The target is a NUDIX hydrolase from Pseudomonadota, and the surface the binder covers is a patchwork of strands, loops and parts of helices. It presents acidic, basic and nonpolar side chains, so a partner meets different chemistry from place to place. The binder is a helical miniprotein of 76 residues.

Target sequence: MPRHVCNACGHIHYENPRLIVGCVAEWEDRILLCRRAIEPRHGFWTLPAGFMENGETTTQAAIRETHEEAGADIFVDAPFALISIAHINQVHLFYRGKLRGSNYAAGEESLEVYLFTPEEIPWENLAFRSVTLCLEHYLADRKDGRFGFHEAQLGPL

Starting binder sequence: MTLEELAAELEREGQRAVDEAKARGDKAALPELYRAFQRSARELKEFARRHGLSGRRTRRIIDRFEINVPLYLTMF

Co-folded model of the target and the binder:
Amino acid sequence: MPRHVCNACGHIHYENPRLIVGCVAEWEDRILLCRRAIEPRHGFWTLPAGFMENGETTTQAAIRETHEEAGADIFVDAPFALISIAHINQVHLFYRGKLRGSNYAAGEESLEVYLFTPEEIPWENLAFRSVTLCLEHYLADRKDGRFGFHEAQLGPL
Amino acid sequence: MTLEELAAELEREGQRAVDEAKARGDKAALPELYRAFQRSARELKEFARRHGLSGRRTRRIIDRFEINVPLYLTMF
Repeated sequence: MPRHVCNACGHIHYENPRLIVGCVAEWEDRILLCRRAIEPRHGFWTLPAGFMENGETTTQAAIRETHEEAGADIFVDAPFALISIAHINQVHLFYRGKLRGSNYAAGEESLEVYLFTPEEIPWENLAFRSVTLCLEHYLADRKDGRFGFHEAQLGPL
Repeated sequence: MTLEELAAELEREGQRAVDEAKARGDKAALPELYRAFQRSARELKEFARRHGLSGRRTRRIIDRFEINVPLYLTMF
């Protein structure tokens, strides 16, 4: 069966995996997180991220989503993590970057936005496993003084 | 009913179905839960189309549903 065809109606419907792009953005050794205003996981913390739109590059998507969700402008440094979540047909691409300034404000989908030290990161209140995995790699690399590029996959628990 | 209200209703239905499967320890339900979620996403898009809803806010509501609600299946 072609993976892009709906067999129920006989019409070709393309159901491609979706690319979600976000960023681990720093300001003075603190990491920008957003507290979710929407379900699922209302009140839990996440990295700003969303679907890549047609006509933009992946770095443009990271910048746009960070601005929309956190009111923050960023410089993008490099791609950092690529996480495949095949059972829900999503790929998460996280960049690392830096805030252009200390300004941020909660967008419509955020209850609040905050700059966390590594010690303050609310690990028990992170919204999704992809966020936890990304931040774990990020802090480990930062401690080592060298950032790599991390590929991973997440399956059902 | 608004698009936001429909999205919220479909989110609650999906969350309830996942919570019930988690309570049973029924990981075998995950593929069907995902398919039910895909049907809900299509329902949301169809509602928007039928009511002539478009633009950035409409796209954001639908995108948020399609990104975030399946991620609940990764917490199972």

All structures and outcomes here are computed predictions, untested by experiment. Every mutation is in the binder, and each mutant is made from and compared with the working design, the best one so far, which at first is the starting sequence.

The first mutant combines K27W in helix 2 with Y72I and T74W in helix 3, and the prediction is impaired binding to the target. Neither it nor the working design can be placed reliably on the target, so contacts offer no explanation, and no single mutation can take the blame.

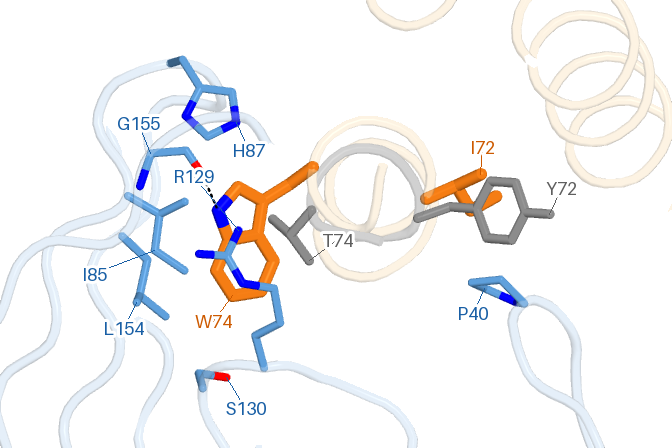
Binder mutations T74W and Y72I near target P40, H87 and R129, with old side chains in gray, new ones in orange and target residues in blue. Each close-up shows one of several predicted models, with close polar atoms joined by dashes; some don't hold up in repeat predictions, and the text doesn't count them.

Should D63E be made in helix 3, recognition of the target is expected to continue about unaltered. The side chain keeps its negative charge and grows by one carbon, and the binder's placement stays uncertain. The working design keeps D63.

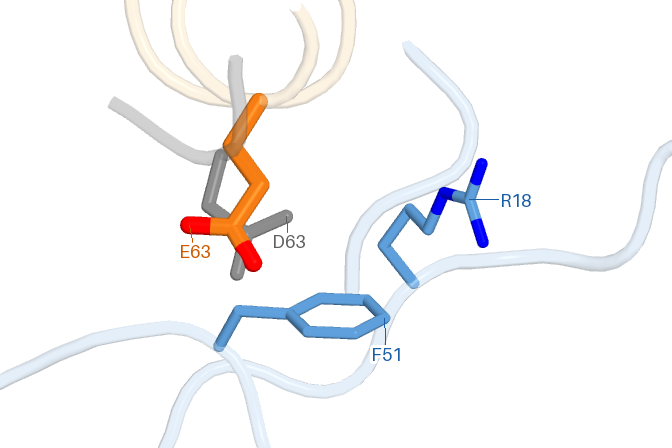
Binder mutation D63E beside target R18 and F51.

In terms of predicted binding, L71F in helix 3 makes the binder inferior to the working design. A flat aromatic ring may fit less well than leucine's branched chain, although there is no dependable pose to confirm it.

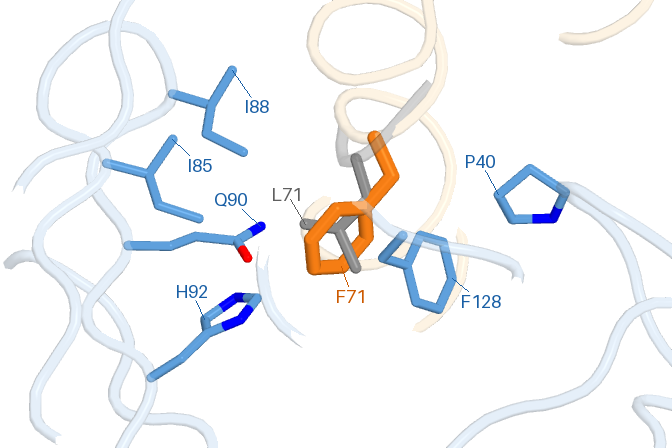
Binder mutation L71F with target I88, H92 and F128.

For R64P, also in helix 3, the computed result is weaker binding. Contacts cannot be assigned before or after. Proline removes a positive charge and lacks the backbone NH that a helix uses for hydrogen bonding, and either loss could matter.

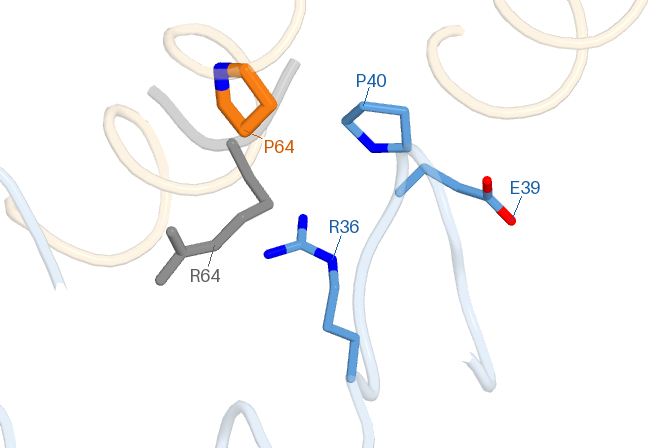
Binder mutation R64P near target R36, E39 and P40, with the old binder laid onto the new pose.

If L71P is made, recognition of the target is predicted to deteriorate. The docking is again unresolved. Proline may distort helix 3, but since phenylalanine also does worse here, the simpler inference is that leucine itself is useful.

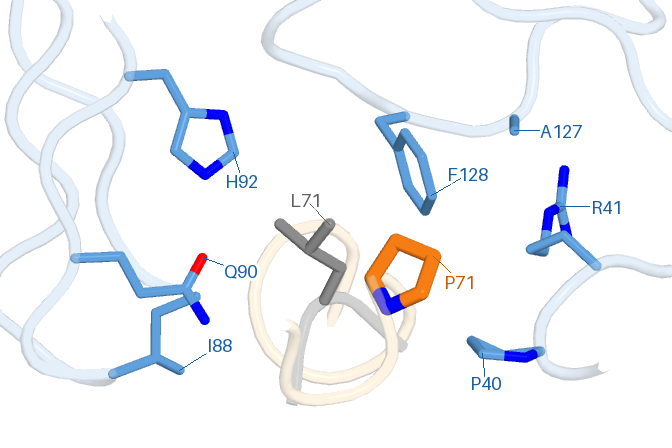
Binder mutation L71P with target I88, Q90, H92 and F128.

Next door, P70L leaves the binder behind the working design in modelled binding. Leucine normally suits a helix better than proline, so this proline may supply a particular local shape. Without a reliable pose, that remains conjecture.

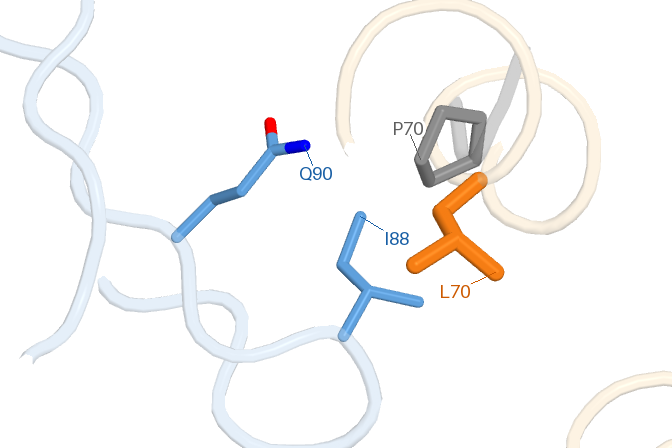
Binder mutation P70L beside target I88 and Q90.

The prediction for L71I is impaired binding, again with no contacts to interpret. Isoleucine matches leucine in size and oiliness but branches closer to the backbone. Taken with phenylalanine and proline, it suggests that binder position 71 depends on shape as well as hydrophobicity.

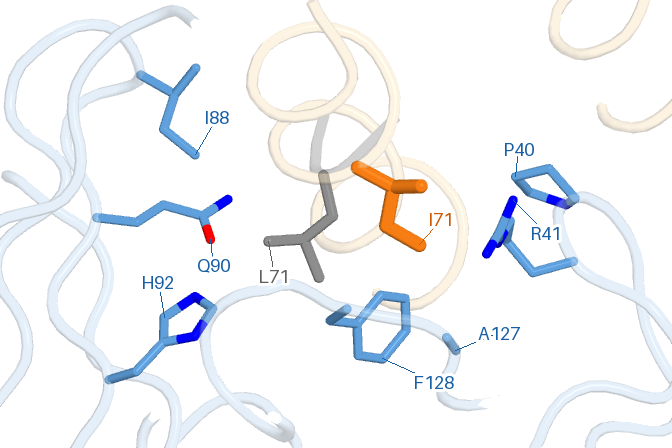
Binder mutation L71I with target P40, I88, H92 and F128.

With I67L in helix 3, recognition should, by prediction, stay much the same. Unlike the working design, this mutant can be placed: L67 rests against target I20 and F51, and its backbone hydrogen-bonds to target Q90. Those nonpolar strand residues, I20 and F51, plausibly accept either isomer, and I67 is retained.

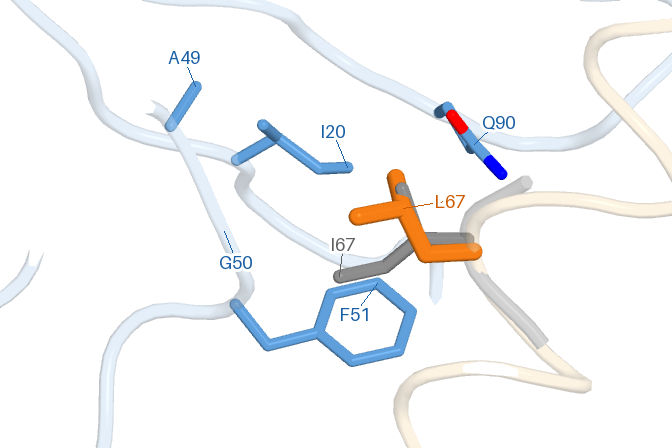
Binder mutation I67L with target I20, F51 and Q90.

As far as computed binding goes, D63G puts the binder on par with the working design. The aspartate's contacts are unknown, while the glycine only grazes target R18 and F51. Neither lengthening nor removing this side chain matters much, so it probably contributes little in this background, and D63 stays.

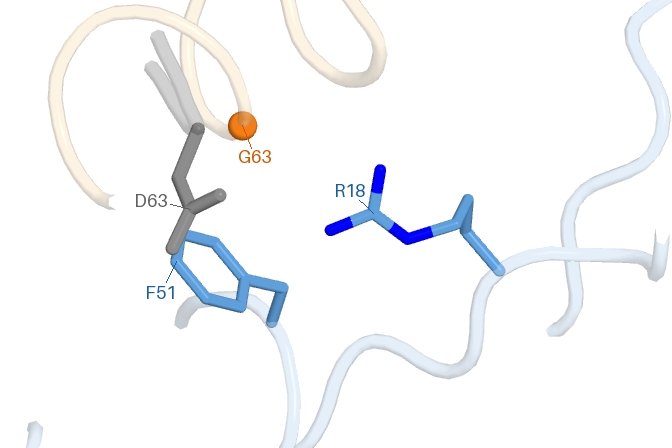
Binder mutation D63G beside target R18 and F51.

The modelled outcome of Y34T, in helix 2, is poorer binding. Threonine keeps a hydroxyl but gives up the ring and much of the reach. Either could be important, though neither version docks clearly enough to tell.

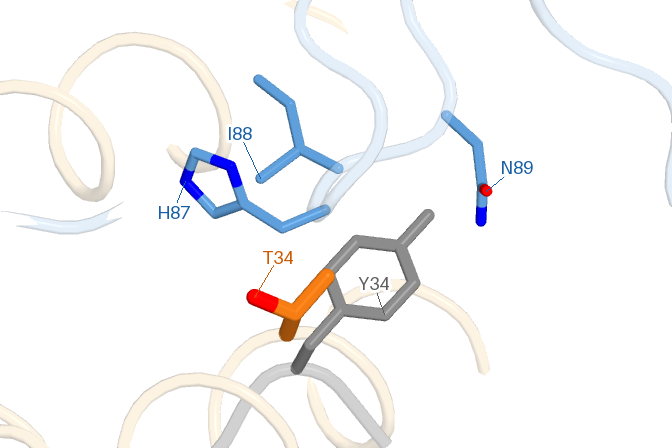
Binder mutation Y34T near target H87, I88 and N89.

Should E11Y be made in helix 1, recognition is expected to remain roughly as it is. Trading an acid for a large aromatic side chain leaves the pose unsettled, and the starting sequence is still the working design.

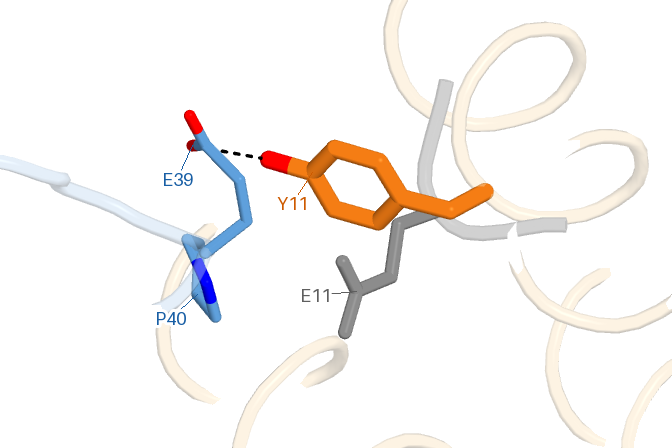
Binder mutation E11Y beside target E39 and P40.

In terms of predicted binding, N68D in helix 3 makes the binder far superior to the working design. With asparagine there is no trustworthy placement, whereas D68 forms a salt bridge with target R36 and lies against target P40. The two side chains are nearly the same size, so the likely cause is the new negative charge, which pairs with the arginine and may fix the helix in place. This mutant becomes the working design.

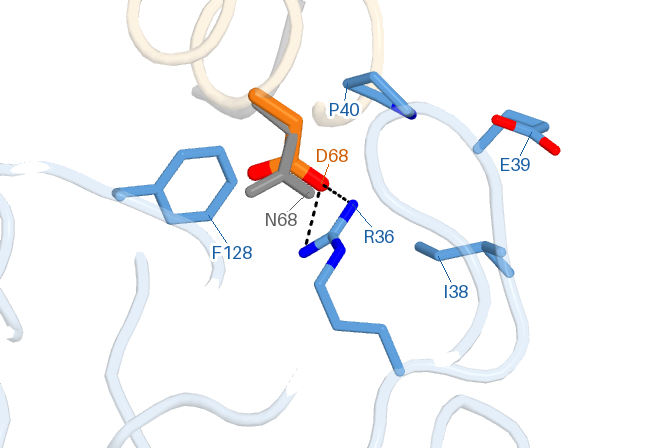
Binder mutation N68D with target R36, P40 and F128.

For R59G and E66W in helix 3, together with F76S at the tail, the computed result is severely impaired binding. In the working design, R59 makes a salt bridge with target E53, E66 makes one with target R18, and F76 just brushes target L157. The mutant has no well-defined pose. Losing the charge pairs is a reasonable explanation, but the mutations are not tested separately.

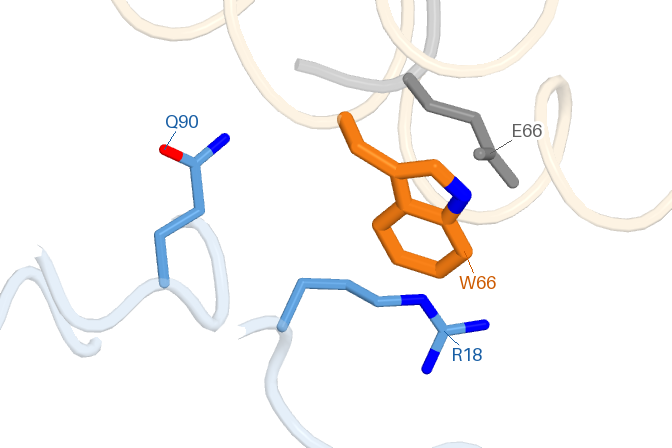
Binder mutation E66W beside target R18 and Q90.

If K27F, V69A and Y72V are made together, recognition is predicted to deteriorate sharply. Beforehand, binder K27 hydrogen-bonds to the backbone of target L157, while V69 and Y72 of helix 3 cover target P40, the tyrosine also reaching target R41. Afterwards the binder cannot be placed with confidence. Phenylalanine cannot make that hydrogen bond and the smaller side chains would cover less of the loop, so any of these changes may contribute.

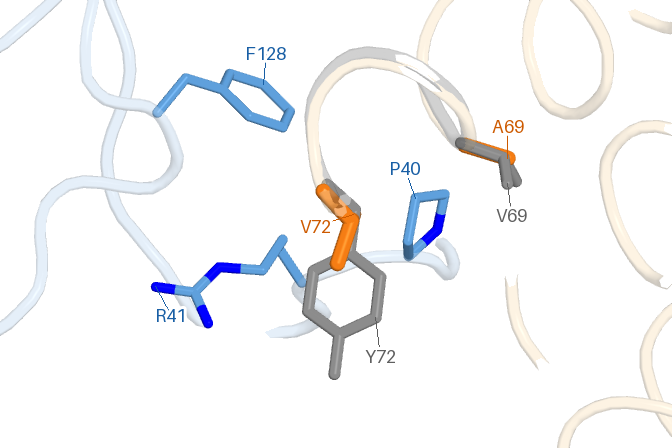
Binder mutations Y72V and V69A with target P40, R41 and F128.

In modelled binding, the combination of Y34W, D68N and Y72E falls far below the working design. Before the change, binder Y34 lies on target I88 and hydrogen-bonds to target N89, D68 pairs with target R36, and Y72 sits on target P40 and R41. No reliable pose survives. Undoing N68D could be enough, given its effect alone, so we learn little about the other two mutations.

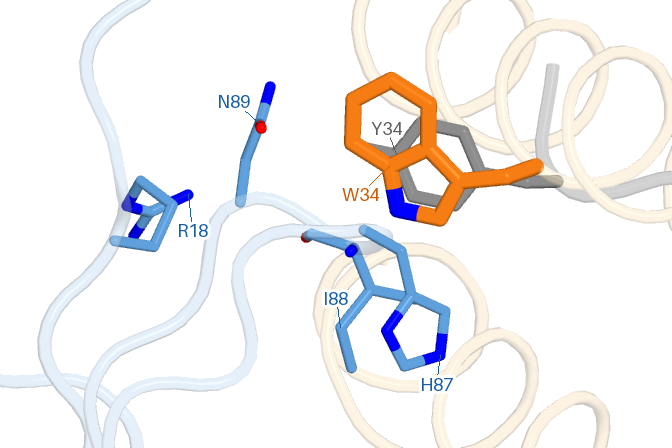
Binder mutation Y34W near target H87, I88 and N89.

The prediction for E11A is greatly improved binding. The binder's glutamate makes only glancing contact with target E39, whereas alanine nestles against it. Nearby, binder R12 now meets target E39, and binder Q15 touches target P40 and hydrogen-bonds to the backbone of target R41. Binder K45 is no longer close to the like-charged target R18, though binder K27 loses its bond to target L157 and V69 its contact with target P40.

A small, neutral side chain probably lets helix 1 approach the acidic E39 without repulsion. Tyrosine also removes the charge, yet brings no gain, perhaps because it is bulky or because that mutant lacks D68. E11A is carried forward with N68D.

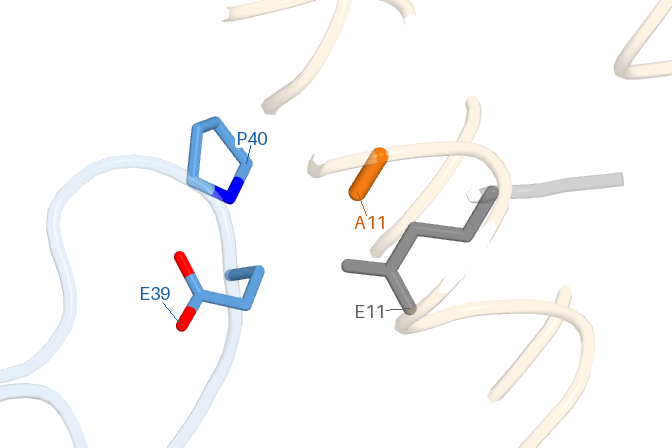
Binder mutation E11A beside target E39 and P40.

Should E4R, Y72L and F76I be made together, recognition is expected to improve. In helix 1, E4 has no lasting target contact, while R4 forms a salt bridge with target E108. L72 covers target P40 and R41, as the tyrosine does. At the tail, F76 has no steady partner in the working design, while I76 makes a backbone-to-backbone hydrogen bond with target L157.

Elsewhere, binder K27 and V69 regain their contacts, and the backbone of binder L73 hydrogen-bonds to target H87. Binder Q15 lets go of the target loop, and D68 packs less closely on target R36 while keeping the salt bridge. The new charge pair and the anchored tail may both help, but the credit cannot be divided. All three mutations are kept.

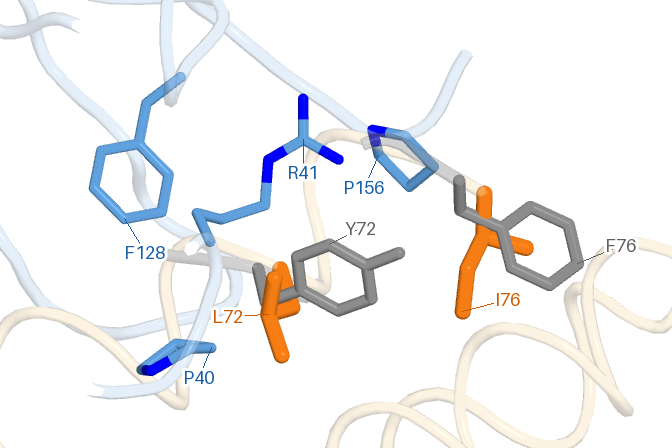
Binder mutations Y72L and F76I with target P40, R41 and P156.

The best design of the series thus carries E4R, E11A, N68D, Y72L and F76I. It is predicted to bind far better than the start, and its interface is modelled with confidence.

Its sequence is: MTLRELAAELAREGQRAVDEAKARGDKAALPELYRAFQRSARELKEFARRHGLSGRRTRRIIDRFEIDVPLLLTMI

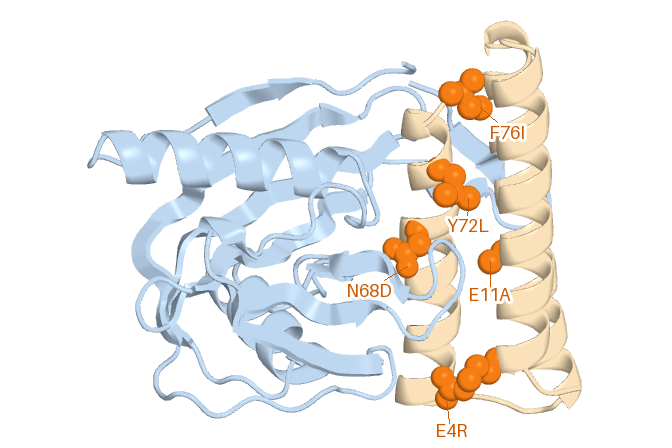
The whole final complex, with the target in pale blue, the binder in pale orange and the side chains that differ from the start as orange spheres.

The predictions favor a binder whose helix 3 carries most of the interface and matches the target's charges locally. The clearest preferences are aspartate at binder position 68, opposite target R36, and a small, neutral residue at position 11 of helix 1, against target E39. In the final model, binder E66 also pairs with target R18, while binder R4, R56, R57, R60 and R64 engage the acidic surface formed by target E53, E65, E68, E69, E108 and E109. Most of these pairings are not tested individually.

The predictions also favor well-fitted nonpolar side chains. Binder L71 sits against target I88, H92 and F128, and binder P70 and Y34 meet target I88, with the tyrosine hydrogen-bonding to target N89. Isoleucine or leucine at binder position 67 suits target I20 and F51, and leucine or tyrosine at 72 covers target P40 and R41, while position 63 appears tolerant. The changes to avoid are replacing binder L71 with phenylalanine, isoleucine or proline, making P70L, R64P or Y34T, returning to asparagine at 68 or glutamate at 11, and stripping several salt bridges or loop contacts at once.